# A nanobody against a Parasphingorhabdus response regulator

A leucine sits on a helix of the target, a response regulator from Parasphingorhabdus sp., with an acidic loop residue on one side and a run of mostly nonpolar side chains on the other. The binder is a 120-residue nanobody modelled against this surface. Every structure and outcome here is computed; nothing is measured.

Target sequence, possibly a single domain: MARILIADDDALIGEVVSHILKERGHEVVVADDGAEALEMILLDRPDIIILDNLMPGLKGIEVFTRLQNRTTTATIPVIMLTAQTGRNHMVEAYDAGVTDYMTKPFEPACLADRISDIVDRKCRKLQSSEEPV

Starting nanobody: QVQLVETGGGLVQAGGSLRLSCAASGNIENFYYYGWFRQAPGKQRELVAAIISDGTTVYADSVKGRFTISRDNTKGSVYLQMNSLKPEDTAVYYCAALESGYKNSYKTYWGRGTQVTVSS

Structure prediction before any mutation:
């Protein structure tokens, strides 16, 4: 269904989320830090990026900023994971171009549903541009 | 500070069973994800099984059908029932748990491990 990159240095989250997304029919790769994530994204562009902000080396927001600076990666949907729930943080993430924002801890099924919604919105937009009657 | 304590490891013959237990020590009792990982000498640590607060379970392909993860919601304890053990299951087994923290902060805690040895 979609090719998904997960960038999260927490092995429990990474493995659990990867398993559940694969059961939903997605292809999943996991990066353990921001530099690895960026390298993997540039080598093989994913359809969706799940990006933890708190990683060793490059932080998630730093990875996101570098992706925004390249036309080939700037349009990839990004869901940012964070420990903070403040409304201002969510608005700031959306204003920066992040597709969605989720707080930890989260249920992996909720993340999977949001990924499906991103895919479904993409499909609906293409269908609408076909000028239905 | 939270520590996870694994119990139930030991020596067992191939085809036998063991039951691992994991309990938190300290003041923090609410964990959202629980997992068992294992690491054999010279190998990378790998996920064995996980259980999420909604009851969803995850298993590595190598243990599917032989191992069962379960959780005691009242105690916050998690268990790994290991049946039909093989020499390839020999490893140090680690418990991991994601704490649900104040204001949605999080931390994954790791146990010190318990040795499981499966003899042929």
């Amino acid at each position: 269904m979609a090719r998904i990159l997960i960038a999260d240095d927490d092995a429990l989250i990474g493995e659990v989320v990867s398993h559940i997304l694969k059961e939903r029919g997605h292809e999943v790769v996991v990066a353990d830090d921001g530099a690895e994530a960026l390298e993997m994204i540039l080598l093989d562009r994913p359809d969706i990026i799940i990006l933890d902000n708190l990683m060793p080396g490059l932080k998630g927001i730093e990875v996101f900023t570098r992706l925004q600076n390249r036309t080939t990666t700037a349009t990839i949907p990004v869901i940012m994971l964070t420990a903070q729930t403040g409304r201002n943080h969510m608005v700031e993430a959306y204003d920066a171009g992040v597709t969605d924002y989720m707080t930890k801890p989260f249920e992996p099924a909720c993340l999977a549903d949001r990924i499906s919604d991103i895919v479904d919105r993409k499909c609906r937009k293409l269908q609408s541009s076909e000028e239905p009657v | 500070q939270v520590q996870l304590v694994e119990t139930g490891g030991g020596l067992v013959q191939a085809g036998g069973s063991l039951r691992l237990s994991c309990a938190a020590s300290g003041n923090i009792e609410n964990f959202y994800y629980y997992g068992w990982f294992r690491q054999a000498p010279g190998k990378q640590r790998e996920l064995v099984a996980a259980i999420i607060s909604d009851g969803t379970t995850v298993y590595a392909d190598s243990v599917k059908g032989r191992f069962t993860i379960s959780r005691d919601n009242t105690k916050g304890s998690v268990y790994l029932q290991m049946n039909s053990l093989k020499p390839e299951d020999t490893a140090v087994y680690y418990c991991a748990a994601l704490e649900s923290g104040y204001k949605n902060s999080y931390k994954t805690y790791w146990g010190r491990g318990t040795q499981v040895t499966v003899s042929s």

Numbering is sequential along each chain and follows no antibody scheme. At the start, that leucine, target L12, meets binder Y33, F37 and T108. Binder V58 lies farther along the helix, while binder Y32 and Y106 reach neighbouring loops. All mutations are in the binder, and each mutant is compared with the baseline, the best design so far.

## The target helix and its flanking loops

What does Y33I+V58I+Y106T, one mutation in each CDR, do to the starting design?

Result: Predicted affinity increases, and this mutant becomes the baseline. I33 keeps target L12 and V16 but gives up the tyrosine's contacts with I13 and P108 and its hydrogen bond to the F106 backbone. I58 adds target V16 to H19 and I20. T106 still meets target K104, without the old hydrogen bond or A83 contact. Elsewhere, binder S100 and N104 gain contacts, and binder D54 no longer lies near the like charge of target E107. No single mutation can be credited.

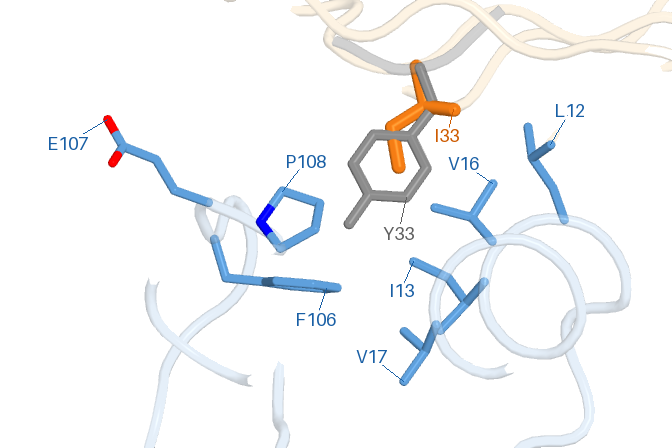
Y33I beside target L12, I13, V16 and F106, with the old side chain gray, the new one orange and target residues blue. These views use one predicted model apiece and draw its polar contacts as dashes; the discussion ignores those that don't recur across predictions.

How does A96R, at the base of CDR3, fare?

Result: It is inferior by the score. Alanine only grazes target L12, whereas arginine rests against it and forms a salt bridge with target D10. Binder T108, however, loses its own contact with that leucine, so crowding may cost more than the charge pair returns.

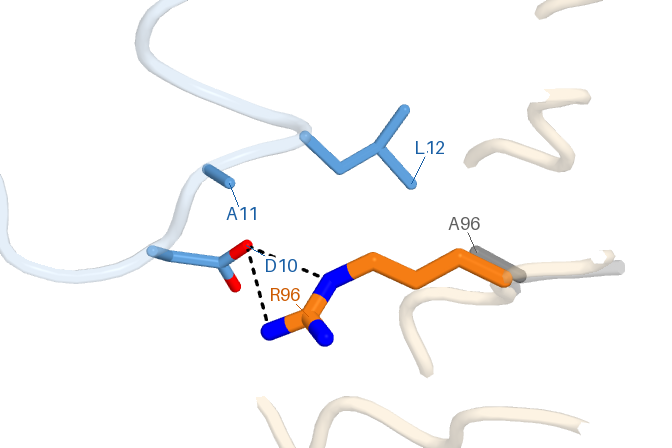
A96R with target D10, A11 and L12.

What follows from I52L+I58N+S100G, with two mutations in CDR2 and one in CDR3?

Result: A large predicted loss follows. In the baseline, binder I52 touches target P108, binder I58 covers target V16, H19 and I20, and binder S100 meets target P105. The mutant cannot be placed reliably, so its contacts are unknown. A polar asparagine plausibly suits the helix poorly, but any of the mutations could contribute.

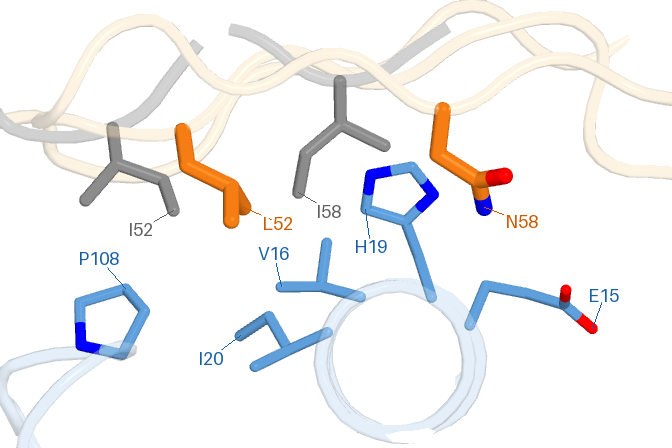
I58N and I52L near target V16, H19, I20 and P108.

How does an aromatic ring at the base of CDR3, A96Y, compare with the baseline?

Result: Predicted affinity decreases sharply. Tyrosine reaches target L12 and V16, and the nanobody shifts. New contacts form with target H19 and L12, but binder I33 loses target L12, binder L47 loses target E15, and binder I58 loses target V16. Together with A96R, this suggests that bulk here displaces useful neighbours.

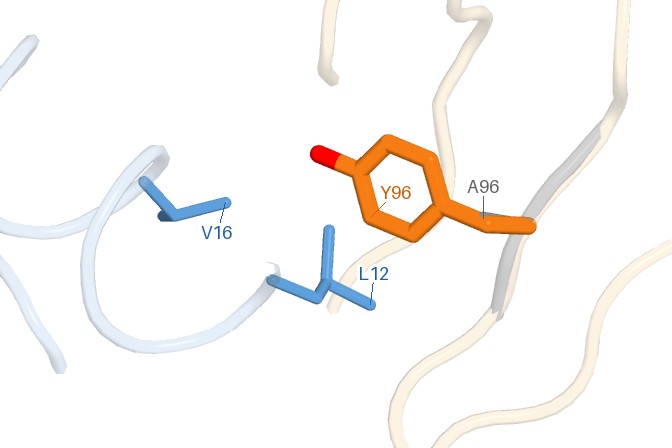
A96Y with target L12 and V16, the old binder laid onto the new pose.

What is the effect of Y32H+I33V+T106P, in CDR1 and CDR3?

Result: The mutant shows a predicted loss. H32 keeps target P105 and adds a hydrogen bond to the F106 backbone, but the shorter V33 no longer reaches target V16. P106 trades target K104 for A83, and binder S100 and N104 lose contacts. The new bond apparently fails to offset these losses.

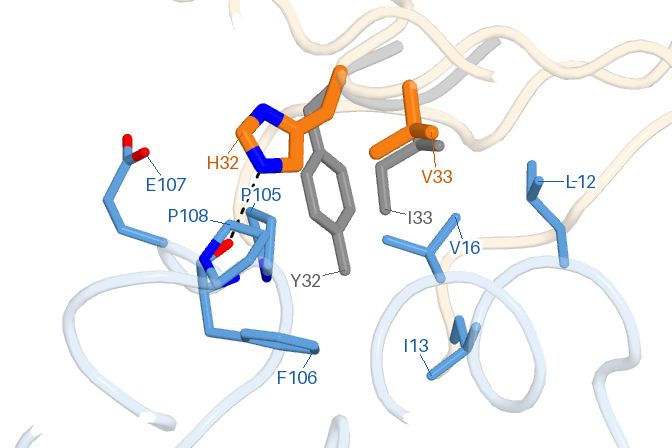
Y32H and I33V beside target L12, V16, P105 and F106.

Where does G35I+I58S, spanning CDR1 and CDR2, stand?

Result: It is far inferior by the score, with no dependable pose. Baseline G35 just brushes target L12, so isoleucine may not have room. Serine also removes most of the nonpolar surface that I58 lays over target V16, H19 and I20. The two effects cannot be separated.

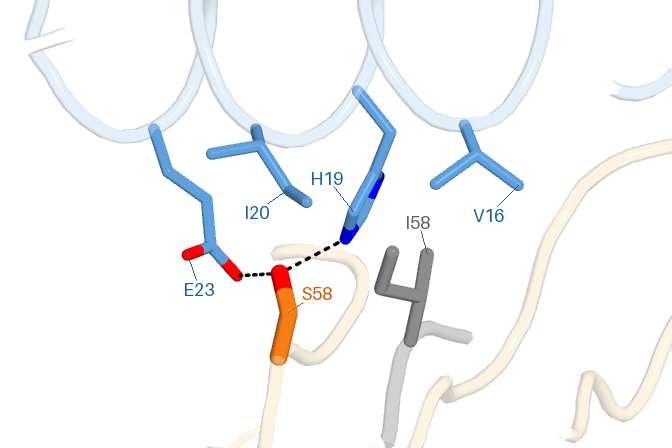
I58S with target V16, H19, I20 and E23.

## The nonpolar patch and the CDR3 edge

What happens with I52F+L98T, in CDR2 and CDR3?

Result: There is a predicted gain, and both mutations enter the baseline. Where I52 meets only target P108, F52 spans V16, I20, F106 and P108. Binder T56 also gains target P108, while binder N104 loses its hydrogen bond to target T85. T98 exchanges leucine's packing against target I13 for light contact with D10, L12 and I13. The ring filling a nonpolar patch is the likeliest explanation, although it is not tested alone.

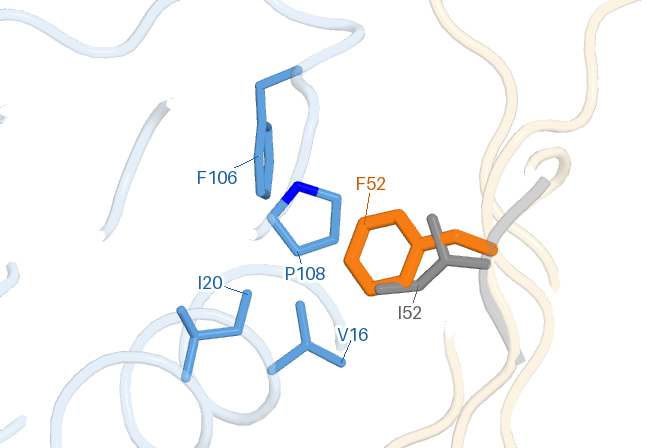
I52F among target V16, I20, F106 and P108.

How does the design respond to I58Y+T106Q+T108K, in CDR2 and CDR3?

Result: Predicted affinity decreases greatly. Q106 hydrogen-bonds to target K104, and K108 forms a salt bridge with target D9 but gives up threonine's D10 hydrogen bond and L12 contact. Y58 holds only target H19, releasing V16 and I20, and binder F52 loses target F106. Added polar bonds seem a poor exchange for this nonpolar packing.

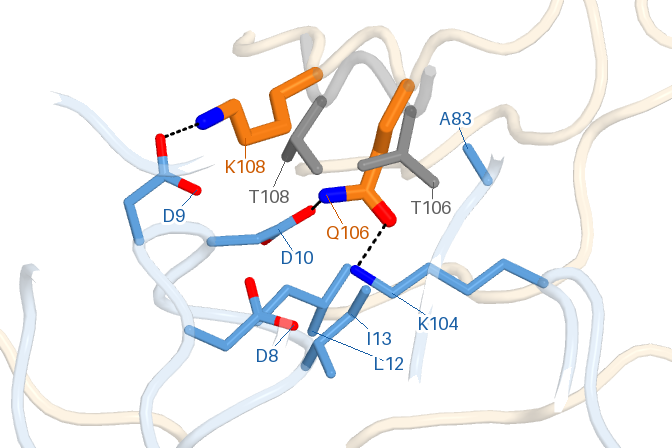
T106Q and T108K near target D9, D10, L12 and K104.

What comes of G35L+F52L+S105R, which alters every CDR?

Result: The predicted loss is large, and no trustworthy complex emerges. Leucine replaces the ring that spans the nonpolar patch. Binder G35 and S105, previously in faint contact with target L12 and with target L54 and A83 respectively, both grow considerably. Lost packing and crowding are each plausible.

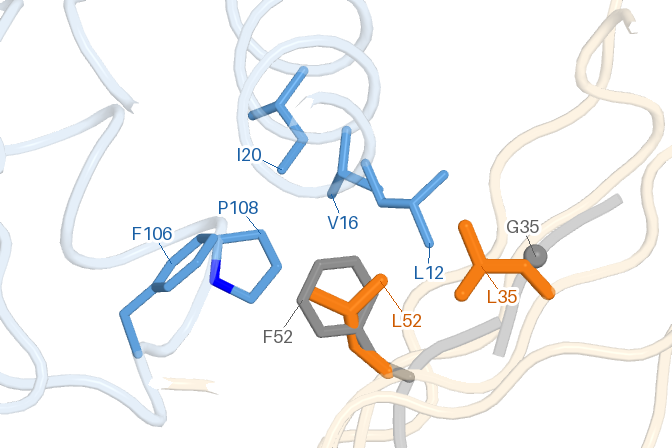
F52L and G35L with target L12, V16, I20, F106 and P108.

How does Y32R+A97Y, in CDR1 and CDR3, compare?

Result: This mutant is far inferior by the score, and its placement is uncertain. Baseline Y32 lies against target P105 and F106, surfaces that suit an aromatic ring, while A97 scarcely reaches target L12. Replacing the ring with a charge, or adding bulk at the base of CDR3, could be responsible.

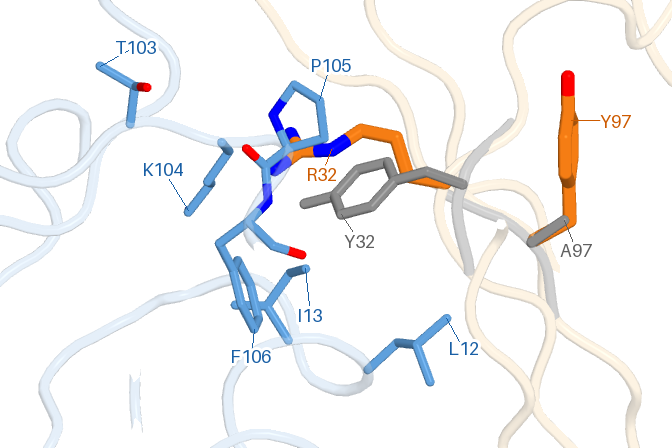
Y32R and A97Y near target L12, P105 and F106, the mutant laid onto the earlier design's pose.

What does G35M+S105F do in CDR1 and CDR3?

Result: Predicted affinity decreases steeply. The original glycine hardly meets target L12, and the serine only skims target L54 and A83. With larger side chains there is no reliable pose to explain the loss. A light contact need not mean that there is space to fill.

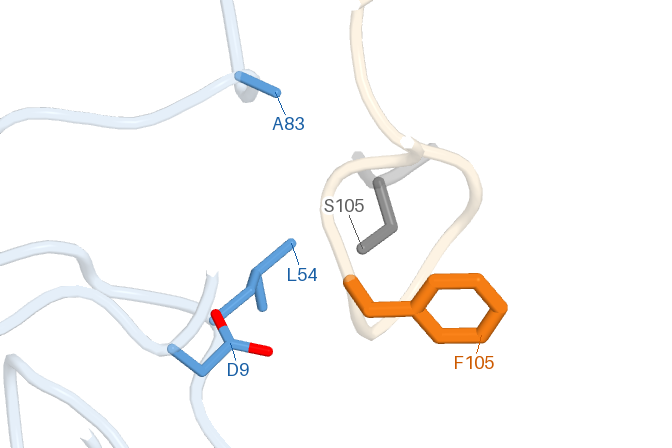
S105F beside target D9, L54 and A83.

What is the outcome of I58P alone, in CDR2?

Result: It brings a predicted loss. Proline retains target H19 and I20, but target V16 loses contact with both this position and binder I33. Binder T98 and T106 pick up target I13, apparently without compensating. This isolated mutation supports isoleucine here, perhaps for its reach, or because proline constrains the backbone.

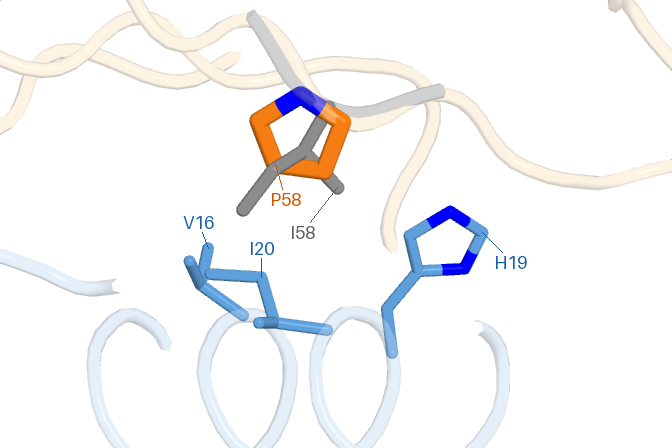
I58P against target V16, H19 and I20.

## The start of the helix and the surrounding loops

How does T108L, in CDR3, change the picture?

Result: The mutant is superior by the score and becomes the baseline. Threonine hydrogen-bonds to target D10 and touches L12, whereas leucine lies across D10, A11 and L12. Binder T98 now supplies a hydrogen bond to target D10 and packs against I13. The gain belongs to this one mutation, probably because it extends the packing while a neighbour satisfies the aspartate.

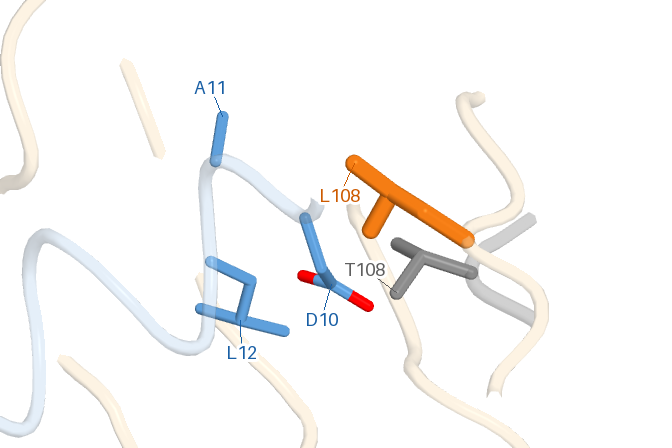
T108L with target D10, A11 and L12.

What follows when I33F+N104V alters CDR1 and CDR3?

Result: A large predicted loss follows, without a credible pose. Baseline I33 fits against target L12 and V16, while N104 only brushes target L54, A83 and Q84. Phenylalanine may crowd the present interface, though the starting design accommodates tyrosine there and the valine could also matter.

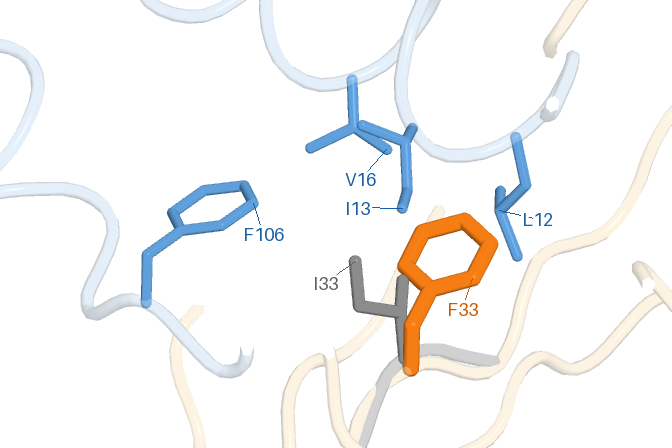
I33F near target L12, I13, V16 and F106, the mutant laid onto the earlier design's pose.

Where does S100I+K103S+N104G, all within CDR3, stand?

Result: Predicted affinity is essentially unchanged, and the baseline stays. I100 turns faint contacts with target K104 and P105 into firmer packing, G104 makes a backbone-to-backbone hydrogen bond with target Q84, and binder Y32 bonds to the target F106 backbone. Binder position 103 has no steady contact before or after. The contacts do not explain why these additions yield no gain.

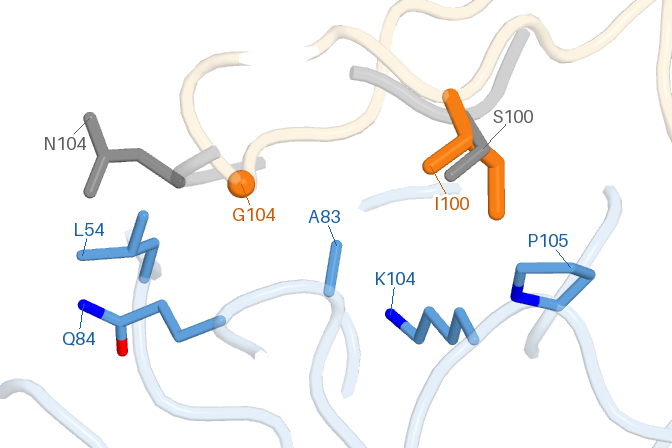
N104G and S100I with target A83, Q84, K104 and P105.

What is the effect of N104S+L108E, also in CDR3?

Result: Predicted affinity decreases. S104 remains as peripheral as the asparagine. E108 hydrogen-bonds to the backbone of target A11 and L12, but loses the packing against L12 and brings a negative charge close to D10. Repulsion and reduced nonpolar contact are the likely costs.

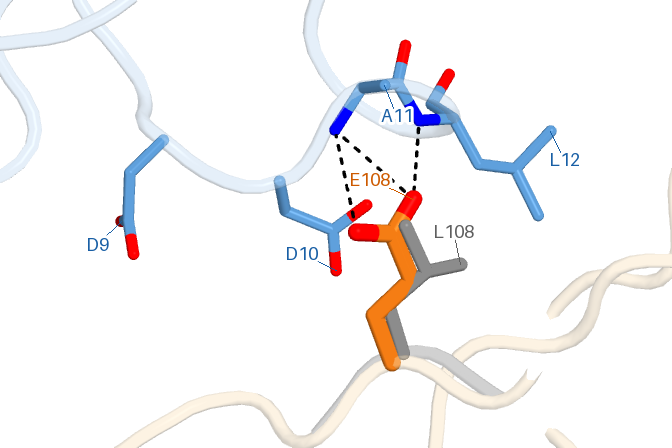
L108E beside target D9, D10, A11 and L12.

How does G35D+T98I, in CDR1 and CDR3, fare?

Result: It is far inferior by the score and cannot be positioned with confidence. Isoleucine cannot make the side-chain hydrogen bond that threonine can offer target D10, and aspartate puts a charge where glycine adjoins target L12. Since earlier designs hold a pose with nonpolar L98, G35D is the stronger suspect, though this is unproven.

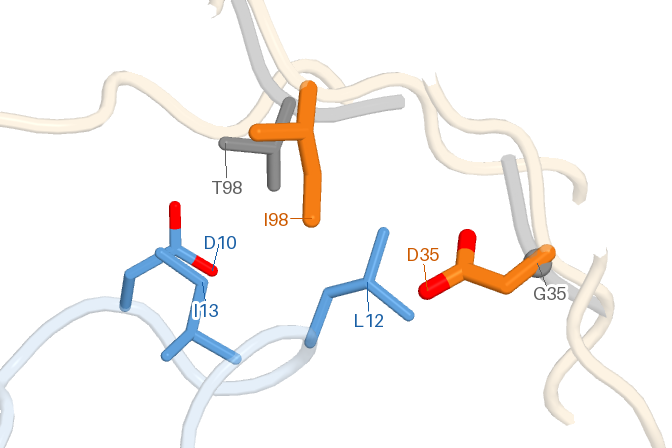
T98I and G35D near target D10, L12 and I13, the mutant laid onto the earlier design's pose.

What happens with F52Y+N104W, in CDR2 and CDR3?

Result: The predicted loss is large, and the pose is unresolved. Baseline F52 sits against target V16, F106 and P108, where an added hydroxyl might be buried without a partner. Tryptophan may also be too bulky for the spot where binder N104 skims the target loops. Neither idea is tested separately.

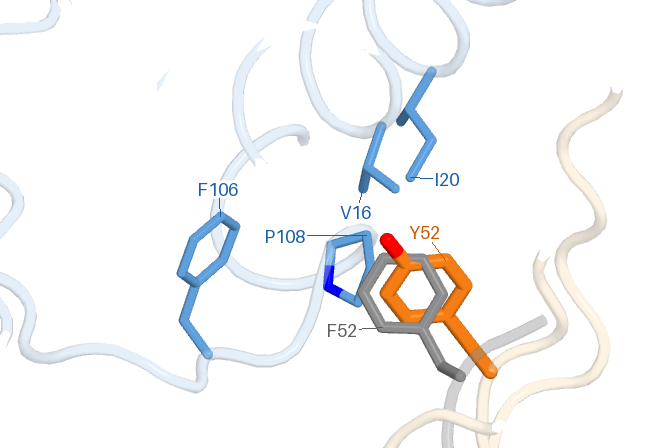
F52Y among target V16, I20, F106 and P108.

## The whole interface

The best design carries Y33I+I52F+V58I+L98T+Y106T+T108L. It shows a large predicted gain over the start, and its interface is modelled with confidence.

Final nanobody: QVQLVETGGGLVQAGGSLRLSCAASGNIENFYIYGWFRQAPGKQRELVAAIFSDGTTIYADSVKGRFTISRDNTKGSVYLQMNSLKPEDTAVYYCAATESGYKNSTKLYWGRGTQVTVSS

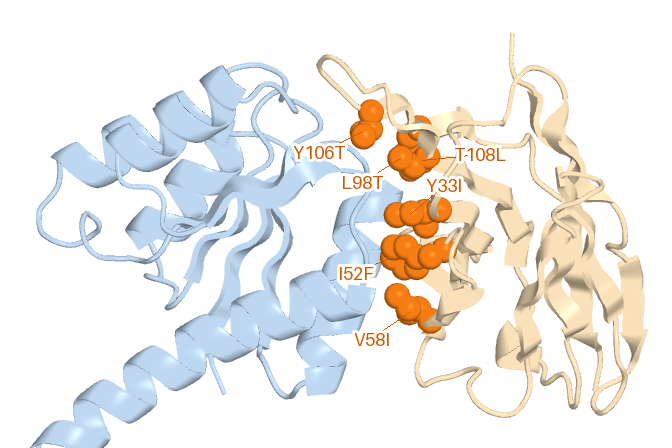
The final complex, with the target pale blue, the binder pale orange and the side chains that differ from the start as orange spheres.

The predictions favor a binder that covers the target helix with closely fitted nonpolar side chains. Binder I33 lies on target L12 and V16, binder I58 on target V16, H19 and I20, and binder L108 on target D10, A11 and L12. Aromatic rings suit the adjoining surface, where binder F52 links target V16 to F106 and P108, and binder Y32 meets target P105 and F106. Framework residues F37 and L47 extend the cover along the helix.

Polar residues complete the modelled interface. Binder T98 hydrogen-bonds to target D10, the small binder T106 rests against target I13 and K104, and binder K64 forms a salt bridge with target E23.

The predictions also favor keeping binder A96 small, and probably G35 too: every replacement of that glycine accompanies a large predicted loss, though always alongside other mutations. They disfavor proline at binder position 58 and, on evidence from combined mutants, polar residues there, a charge at 108, and leucine or tyrosine at 52. On this target, they do not favor giving up nonpolar packing to gain a hydrogen bond or salt bridge.